# Side-chain recognition between a nanobody and a MarR family regulator

The target was a MarR family transcriptional regulator from Bacillaceae.

Target sequence: MVSQKSKTASNVVTFVTPNISYFTEQKYLTDAEMAFLFRLSTVLDSENCINREGERYLTQSELAQRMEMSRENTNRLIGALERKGLLKKETNNEINSKMAQYKVFVNPNILFYGETSCTVPLPIKHLFAESVRNSVMDELPFKV

Starting nanobody, numbered sequentially rather than by an antibody scheme: EVQLVESGGGLVQAGGSLRLSCVASGITFGLNFMAWYRQPPGNERDWVATIDVQKTFYADSVKGRFTVSRDNAKNTLYLQMNSLEPEDTATYYCWDILHDIWGQGTLVTVSS

The two are predicted to dock like this:
């Protein structure tokens, strides 16, 4: 029922511009990382996941192809943003799976699916509550 | 196939206690990002509690009364509900975030 009845009326993504401006002031992100975040906004789903396609989840290679980027560059940017607290890569422990199954989530304090932050399920927000600690992420101007 | 089955719901008087179970089958829990939700009659599904490896989170309405816990050896998630109130009446669901699956729910009715 809950996962079946999404309340999104339109396919919009909201950027948390006070935090984006803050990252610029702090020189926290490179130009490449900022561009990558913008590309990710085009593939974000209602759980703030970037690699969902229908009933399955894209591998890192498939995600790179969808983004029209090299696998190596995509992996580097995902890793960098995860270390900086903007992404979280989670894997399931599917025994005997031939493909690694990943879910890659975006921190809703940066951008989120829908028009209000209430669209993103609270457990996804909790994934980022203390996932990385540094002075920049600890002092975000706005928290959703 | 991975499945979640909730149990332990029933009728209880206000002030009572109840322990819900959510049993996973078909796969062992890896990263244990799980949540409890509840849907009161005629209302939308509301978040109740979240558990990850070392941390728990609770809705304000249940904080101090409900405790989420996990027994990975039994592939089971628990919700201990104490000091129940009529407002806790709902169908309770567990959500396995990493496997993206929900249980079918177990009904809890709290009478005054």
């Amino acid at each position: 029922m809950v996962s079946q009845k999404s309340k999104t009326a339109s396919n919009v993504v909201t950027f948390v511009t006070p935090n984006i401006s803050y990252f610029t002031e702090q020189k926290y992100l490179t130009d490449a990382e900022m561009a990558f975040l913008f590309r990710l906004s085009t593939v974000l789903d209602s759980e703030n996941c970037i690699n969902r396609e229908g009933e399955r989840y894209l591998t890192q290679s498939e995600l790179a192809q969808r983004m029209e980027m090299s696998r190596e560059n995509t992996n580097r940017l995902i890793g960098a943003l995860e270390r900086k607290g903007l992404l979280k890569k989670e894997t399931n422990n599917e025994i005997n799976s031939k493909m690694a199954q990943y879910k890659v989530f975006v921190n809703p304090n940066i951008l989120f699916y829908g028009e209000t932050s209430c669209t993103v399920p609270l457990p996804i927000k909790h994934l980022f509550a203390e996932s990385v600690r540094n002075s920049v992420m600890d002092e975000l101007p706005f928290k959703v | 196939e991975v499945q979640l089955v909730e149990s332990g719901g029933g009728l209880v008087q206000a002030g009572g206690s109840l322990r819900l179970s959510c049993v996973a089958s078909g796969i062992t829990f890896g990263l244990n990002f799980m949540a409890w939700y509840r849907q009161p009659p005629g209302n939308e599904r509301d978040w109740v509690a979240t558990i990850d490896v070392q941390k728990t989170f609770y809705a304000d309405s249940v904080k101090g009364r409900f405790t989420v816990s996990r027994d990975n050896a039994k592939n089971t998630l628990y919700l201990q509900m104490n000091s129940l109130e009529p407002e806790d009446t709902a169908t309770y669901y567990c959500w396995d975030i990493l496997h993206d699956i929900w249980g079918q729910g177990t009904l809890v009715t709290v009478s005054s």

Every structure here was predicted, and every binding outcome was computed from those models rather than measured.

## Design 1: Ala35Phe

Introducing Ala35Phe sharply lowered predicted binding. The binder's Ala35, in CDR1, had only grazed target Pro123, and with phenylalanine the nanobody could not be placed reliably. The space beside the proline probably admitted a methyl group but not an aromatic ring. The starting design was retained.

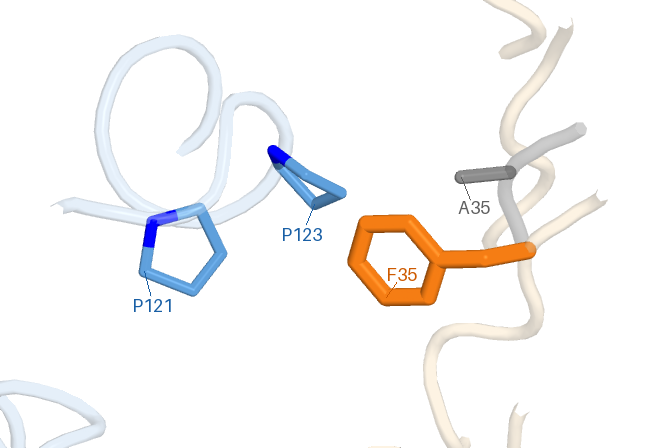
Ala35Phe near target Pro121 and Pro123, with the old side chain gray, the new one orange and target residues blue. Throughout, dashed lines are the polar contacts of just the one model drawn; the discussion ignores those that don't recur across predictions.

## Design 2: Gly30Thr and Asp52Val

With Gly30Thr and Asp52Val together, predicted binding went up. In CDR1, Gly30 had brushed target Asn93, whereas threonine found no consistent partner. In CDR2, Asp52 had lacked a lasting contact, but valine settled against the target's helical His126 and Leu127.

Exchanging a carboxylate, which is costly to bury, for a small hydrophobic group plausibly suited this surface, although neither replacement was tested alone. Both were carried forward.

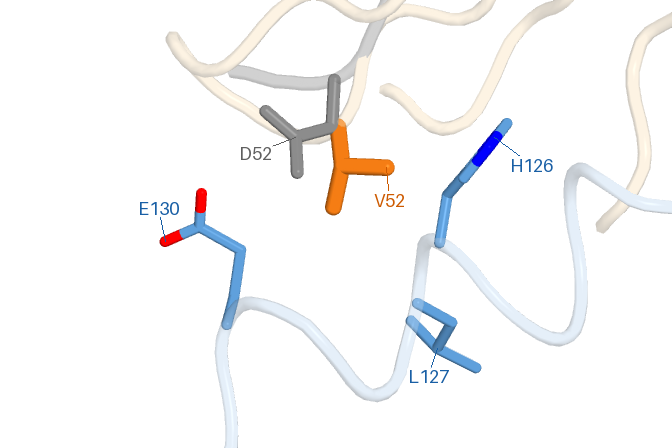
Asp52Val with target His126, Leu127 and Glu130.

## Design 3: Lys55Tyr

Lys55Tyr was a large predicted setback and was discarded. The CDR2 lysine had made only glancing contact with target Glu130, yet the tyrosine variant gave no dependable complex. Opposite charges attract even without close packing, so the lysine may have contributed more than its light contact suggested.

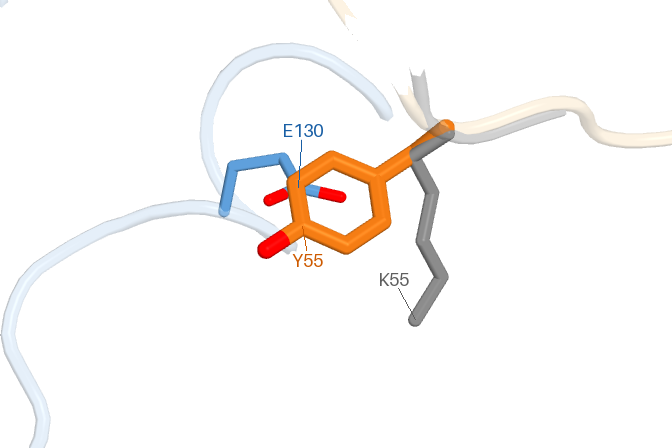
Lys55Tyr beside target Glu130, with the variant laid onto the earlier design's pose.

## Design 4: Phe57Tyr

When the binder carried Phe57Tyr, its predicted affinity rose. Either ring at this CDR2 position lay against target His126 and Ala129, while elsewhere the binder's Leu98 gained packing against target Lys103. Tyrosine preserved the aromatic surface and added a hydroxyl, but the unchanged local contacts did not explain the gain. The replacement joined the best design so far.

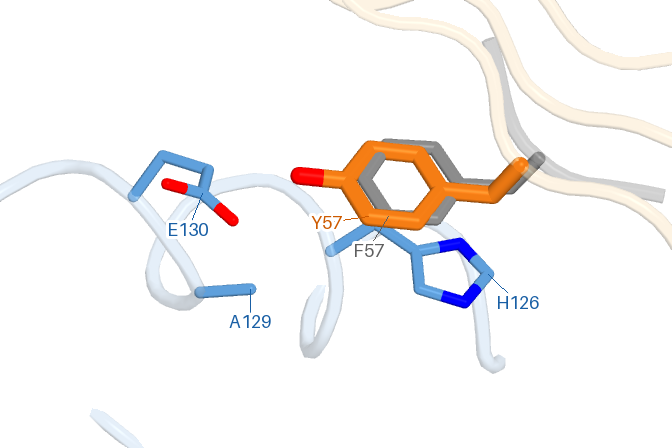
Phe57Tyr with target His126, Ala129 and Glu130.

## Design 5: Ile27Arg

The Ile27Arg variant was compared with the best design so far, and its modelled binding was judged worse. Ile27, in CDR1, had skimmed target Asn93 and Ile95. Arginine touched target Glu94 and Ile95 just as lightly, without forming a salt bridge to the glutamate.

In CDR3, Leu98 lost its packing against target Lys103, and His99 lost hydrogen bonds to target Asn92 and the backbone of Asn93. The cost may therefore have arisen in a neighbouring loop. Isoleucine was kept.

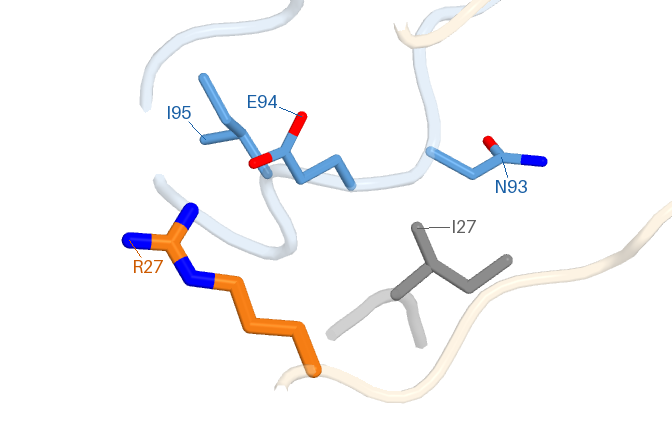
Ile27Arg near target Asn93, Glu94 and Ile95.

## Design 6: Asp100Trp

In the Asp100Trp variant, predicted binding was much weaker than in the best design so far. Asp100, in CDR3, had formed a salt bridge with target Lys7 while lying near the similarly charged target Glu47. Tryptophan left no credible binding arrangement and was rejected. Either the lost charge or the added bulk could have been responsible.

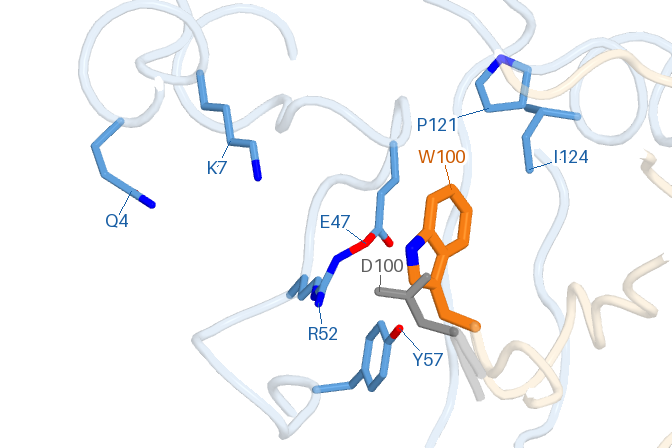
Asp100Trp among target residues including Lys7, Glu47, Arg52 and Tyr57.

## Design 7: Tyr57Leu and Ile97Met

Introducing Tyr57Leu and Ile97Met greatly lowered computed binding. The binder's Tyr57 had rested on target His126 and Ala129. Ile97, in CDR3, had packed against target Pro123 and made a backbone hydrogen bond to target Lys103.

The variant's position on the target was uncertain. Losing a flat ring might have done the damage, as might exchanging a branched side chain for a longer, more flexible one. Neither replacement was kept.

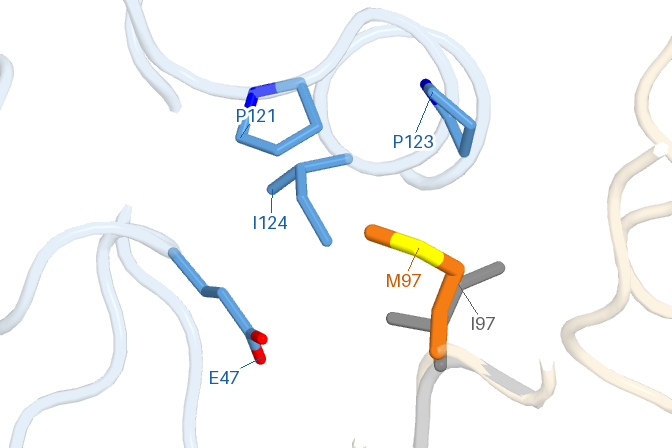
Ile97Met laid onto the earlier design's pose, with target Glu47, Pro121, Pro123 and Ile124.

## Design 8: Thr28Pro and Tyr57Leu

With Thr28Pro and Tyr57Leu, predicted binding went down steeply. Thr28, in CDR1, had leaned on target Ile95, and the binder's Tyr57 on target His126 and Ala129. No trustworthy complex emerged after the changes, and both were dropped. Leucine at position 57 again came under suspicion, but proline restricts the backbone and could itself have distorted CDR1.

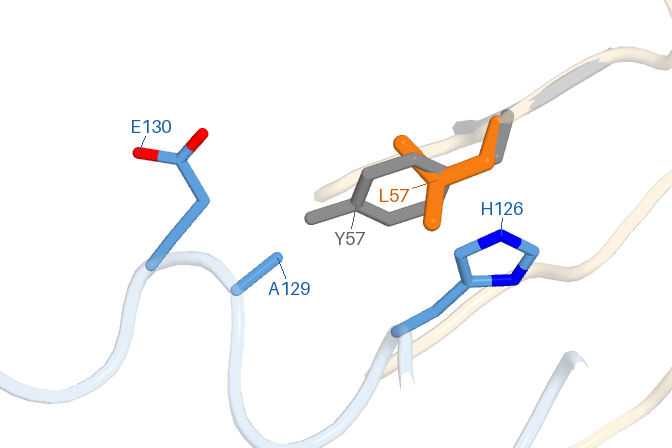
Tyr57Leu superimposed on the earlier design's pose, with target His126, Ala129 and Glu130.

## Design 9: Gly26Arg and Tyr57Ser

Gly26Arg with Tyr57Ser was a severe predicted setback, and the pair was not adopted. Gly26, in CDR1, had shared a main-chain hydrogen bond with target Ile95, perhaps in a conformation less accessible to arginine. Serine removed the ring that had covered target His126 and Ala129, and the variant found no convincing placement.

Every design lacking an aromatic residue at binder position 57 had fared badly. This suggested a need for the ring, though each also carried another replacement.

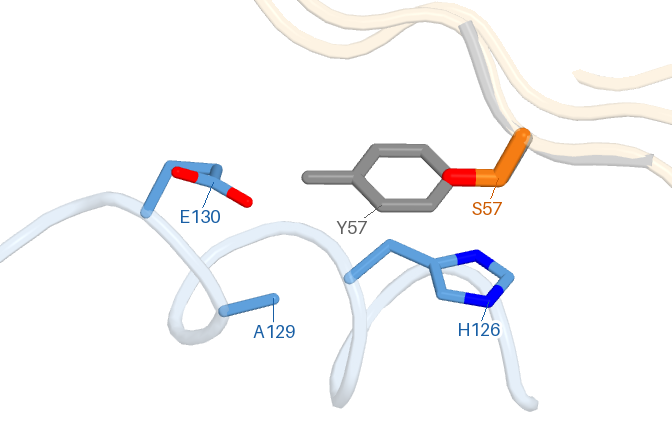
Tyr57Ser laid onto the earlier design's pose, with target His126, Ala129 and Glu130.

## Design 10: Asp100Leu

When the binder carried Asp100Leu, its expected affinity fell sharply. Leucine could not reproduce the salt bridge to target Lys7, and the complex became poorly defined. Any relief of repulsion from target Glu47 was apparently insufficient. Because leucine is much smaller than tryptophan, bulk alone now seemed a less likely explanation. Aspartate stayed.

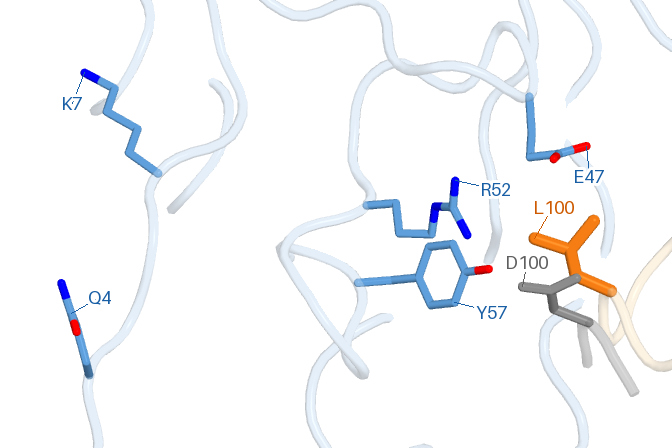
Asp100Leu with target Gln4, Lys7, Glu47, Arg52 and Tyr57.

## Design 11: Asp100Asn

The Asp100Asn variant was weighed against the best design so far, and its predicted binding was judged far worse. Asparagine has nearly the shape of aspartate and can form hydrogen bonds, but it has no charge to pair with target Lys7. It too yielded no reliable complex and was set aside. Loss of the negative charge was the simplest inference covering all three replacements at this position.

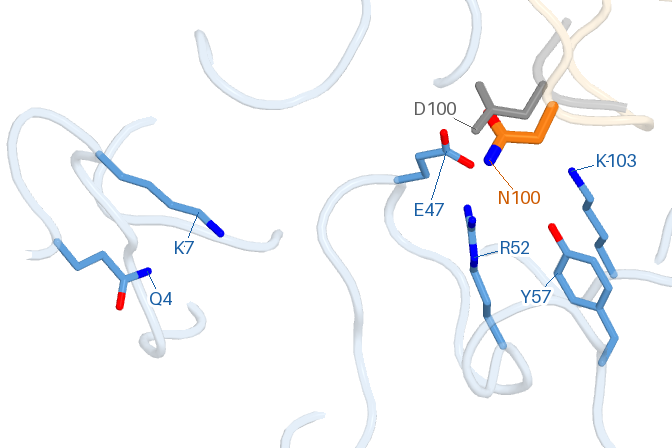
Asp100Asn with target Gln4, Lys7, Glu47, Arg52, Tyr57 and Lys103.

## Design 12: Phe33Tyr

In the Phe33Tyr variant, modelled binding was much stronger than in the best design so far. Phe33, in CDR1, had lain against target Pro123, Ile124 and Leu127. Tyrosine kept the Leu127 contact, packed against target Lys88 and formed a hydrogen bond to it. A ring with a polar tip appeared well suited to this boundary between hydrophobic and charged surface.

The nanobody also shifted. Its Ile27 and Phe29 gained packing against target Lys98 and Ile95, respectively, and its Tyr57 traded contact with target Ala129 for a hydrogen bond to Glu130. The binder's Trp95 left target Pro121, and Ile97 lost its backbone hydrogen bond to target Lys103. The benefit probably reflected this whole rearrangement, and Tyr33 was carried forward.

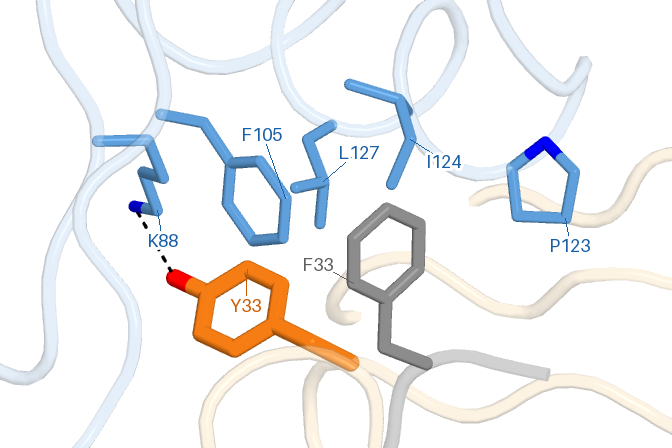
Phe33Tyr with target Lys88, Phe105, Pro123, Ile124 and Leu127.

## Design 13: Tyr33Asp

Introducing Tyr33Asp lowered predicted binding drastically. Aspartate might in principle have paired with target Lys88, but the model found no secure fit. The short, charged side chain probably could neither match the reach of the tyrosine hydroxyl nor replace the ring's packing against target Lys88 and Leu127. Tyrosine was retained.

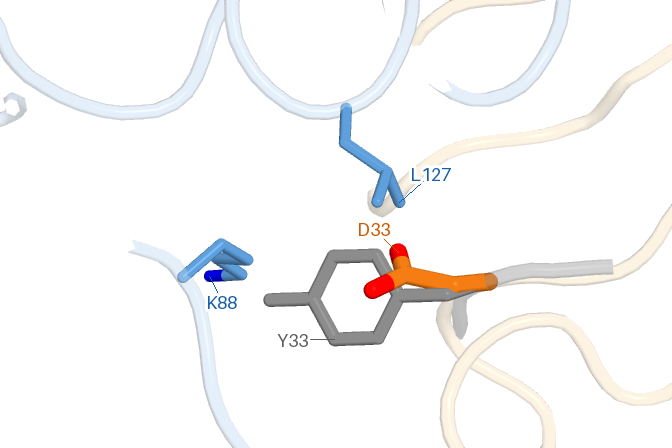
Tyr33Asp superimposed on the earlier design's pose, with target Lys88 and Leu127.

## Design 14: Tyr57Phe and His99Asn

With Tyr57Phe and His99Asn, computed binding went far down. Phenylalanine lay against target His126 and Ala129 but lacked the hydroxyl for the hydrogen bond to Glu130. In CDR3, His99 had packed against target Met99, whereas asparagine merely grazed target Lys103.

The binder moved, and its Trp95 regained target Pro121 while its Ile97 lost target Phe105. Leu98 exchanged its backbone-to-backbone hydrogen bond with target Lys103 for another backbone hydrogen bond to that residue. Asp100 lost a hydrogen bond to the target's own Tyr57 and approached target Glu47 again. These changes could not be assigned to either replacement, and both were discarded.

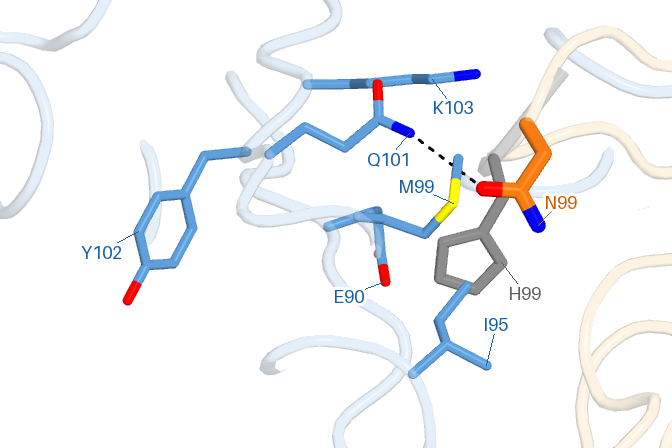
His99Asn with target Glu90, Ile95, Met99, Gln101, Tyr102 and Lys103.

## Design 15: Thr50Ile

Thr50Ile was a major predicted setback and was not kept. Thr50, in CDR2, had nestled against target Pro123 and His126 and formed a hydrogen bond to the histidine. With isoleucine, no well-defined complex was obtained. The branching was preserved, but an ethyl group took the place of the hydroxyl, removing the hydrogen bond and possibly crowding the site.

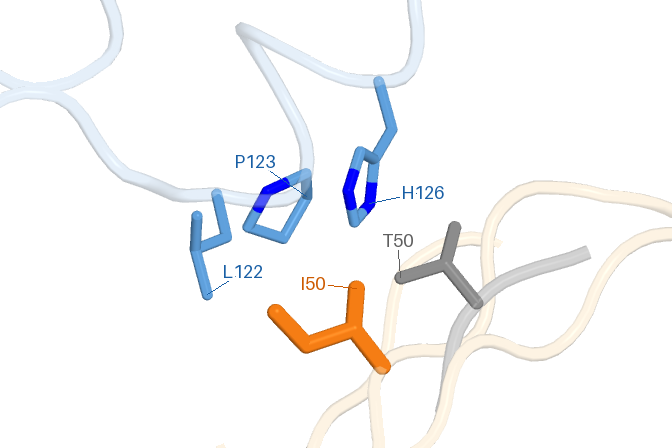
Thr50Ile with target Leu122, Pro123 and His126.

## Design 16: Ile27Leu and Leu98Val

When the binder carried Ile27Leu and Leu98Val, its predicted affinity fell. Ile27 had rested against target Lys98, but leucine made no persistent contact. In CDR3, Val98 preserved the main-chain hydrogen bond with target Lys103 while packing against target Glu90 and Leu127 instead of Phe105.

Elsewhere, Trp95 gained contact with target Glu47, and Ile97 recovered a backbone hydrogen bond to target Lys103. However, His99 lost target Met99, and Asp100 came near the like charge of target Glu47. The losses apparently outweighed the gains, though the two replacements were not separated. Neither was adopted.

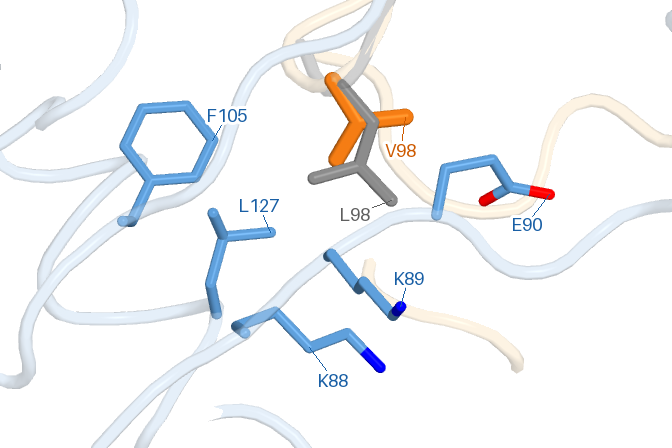
Leu98Val with target Lys88, Lys89, Glu90, Phe105 and Leu127.

## The resulting nanobody

Design 12 was the best overall, combining Gly30Thr, Phe33Tyr, Asp52Val and Phe57Tyr. Its interface was modelled with confidence, and its predicted binding was far better than that of the starting design.

Final sequence: EVQLVESGGGLVQAGGSLRLSCVASGITFTLNYMAWYRQPPGNERDWVATIVVQKTYYADSVKGRFTVSRDNAKNTLYLQMNSLEPEDTATYYCWDILHDIWGQGTLVTVSS

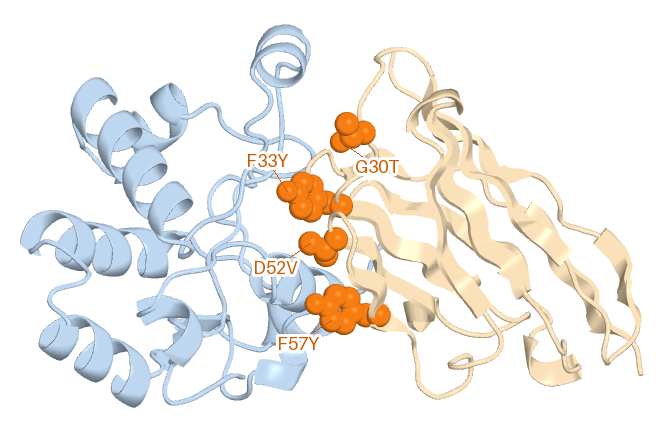
The whole final complex, with the target pale blue, the binder pale orange and side chains that differ from the start as orange spheres.

## What the predictions favored

The predictions favored hydrophobic and aromatic coverage of the target's helical Leu122, Pro123, His126 and Leu127. The binder supplied this through Ala35, Val52, Trp95, Ile97 and the framework residues Tyr37 and Trp47, although Tyr37, Trp47 and Trp95 were never varied. Side chains that combined packing with a hydroxyl completed the patch: Tyr33 bonded to target Lys88, Thr50 to target His126, and Tyr57 to target Glu130.

In CDR3, the preferred arrangement had Leu98 against target Phe105 and paired with the backbone of Lys103, with His99 against target Met99. Binder position 100 appeared to need a negative charge, whose partner in the final model was target Lys103. Lysine was favored at position 55, beside target Glu130, and isoleucine at position 27, against target Lys98.

The predictions argued against bulk at binder position 35, a larger nonpolar group at 50, and loss of charge at 55 or 100. They also disfavored removing the aromatic ring at 33 and, on the less direct evidence of paired replacements, at 57.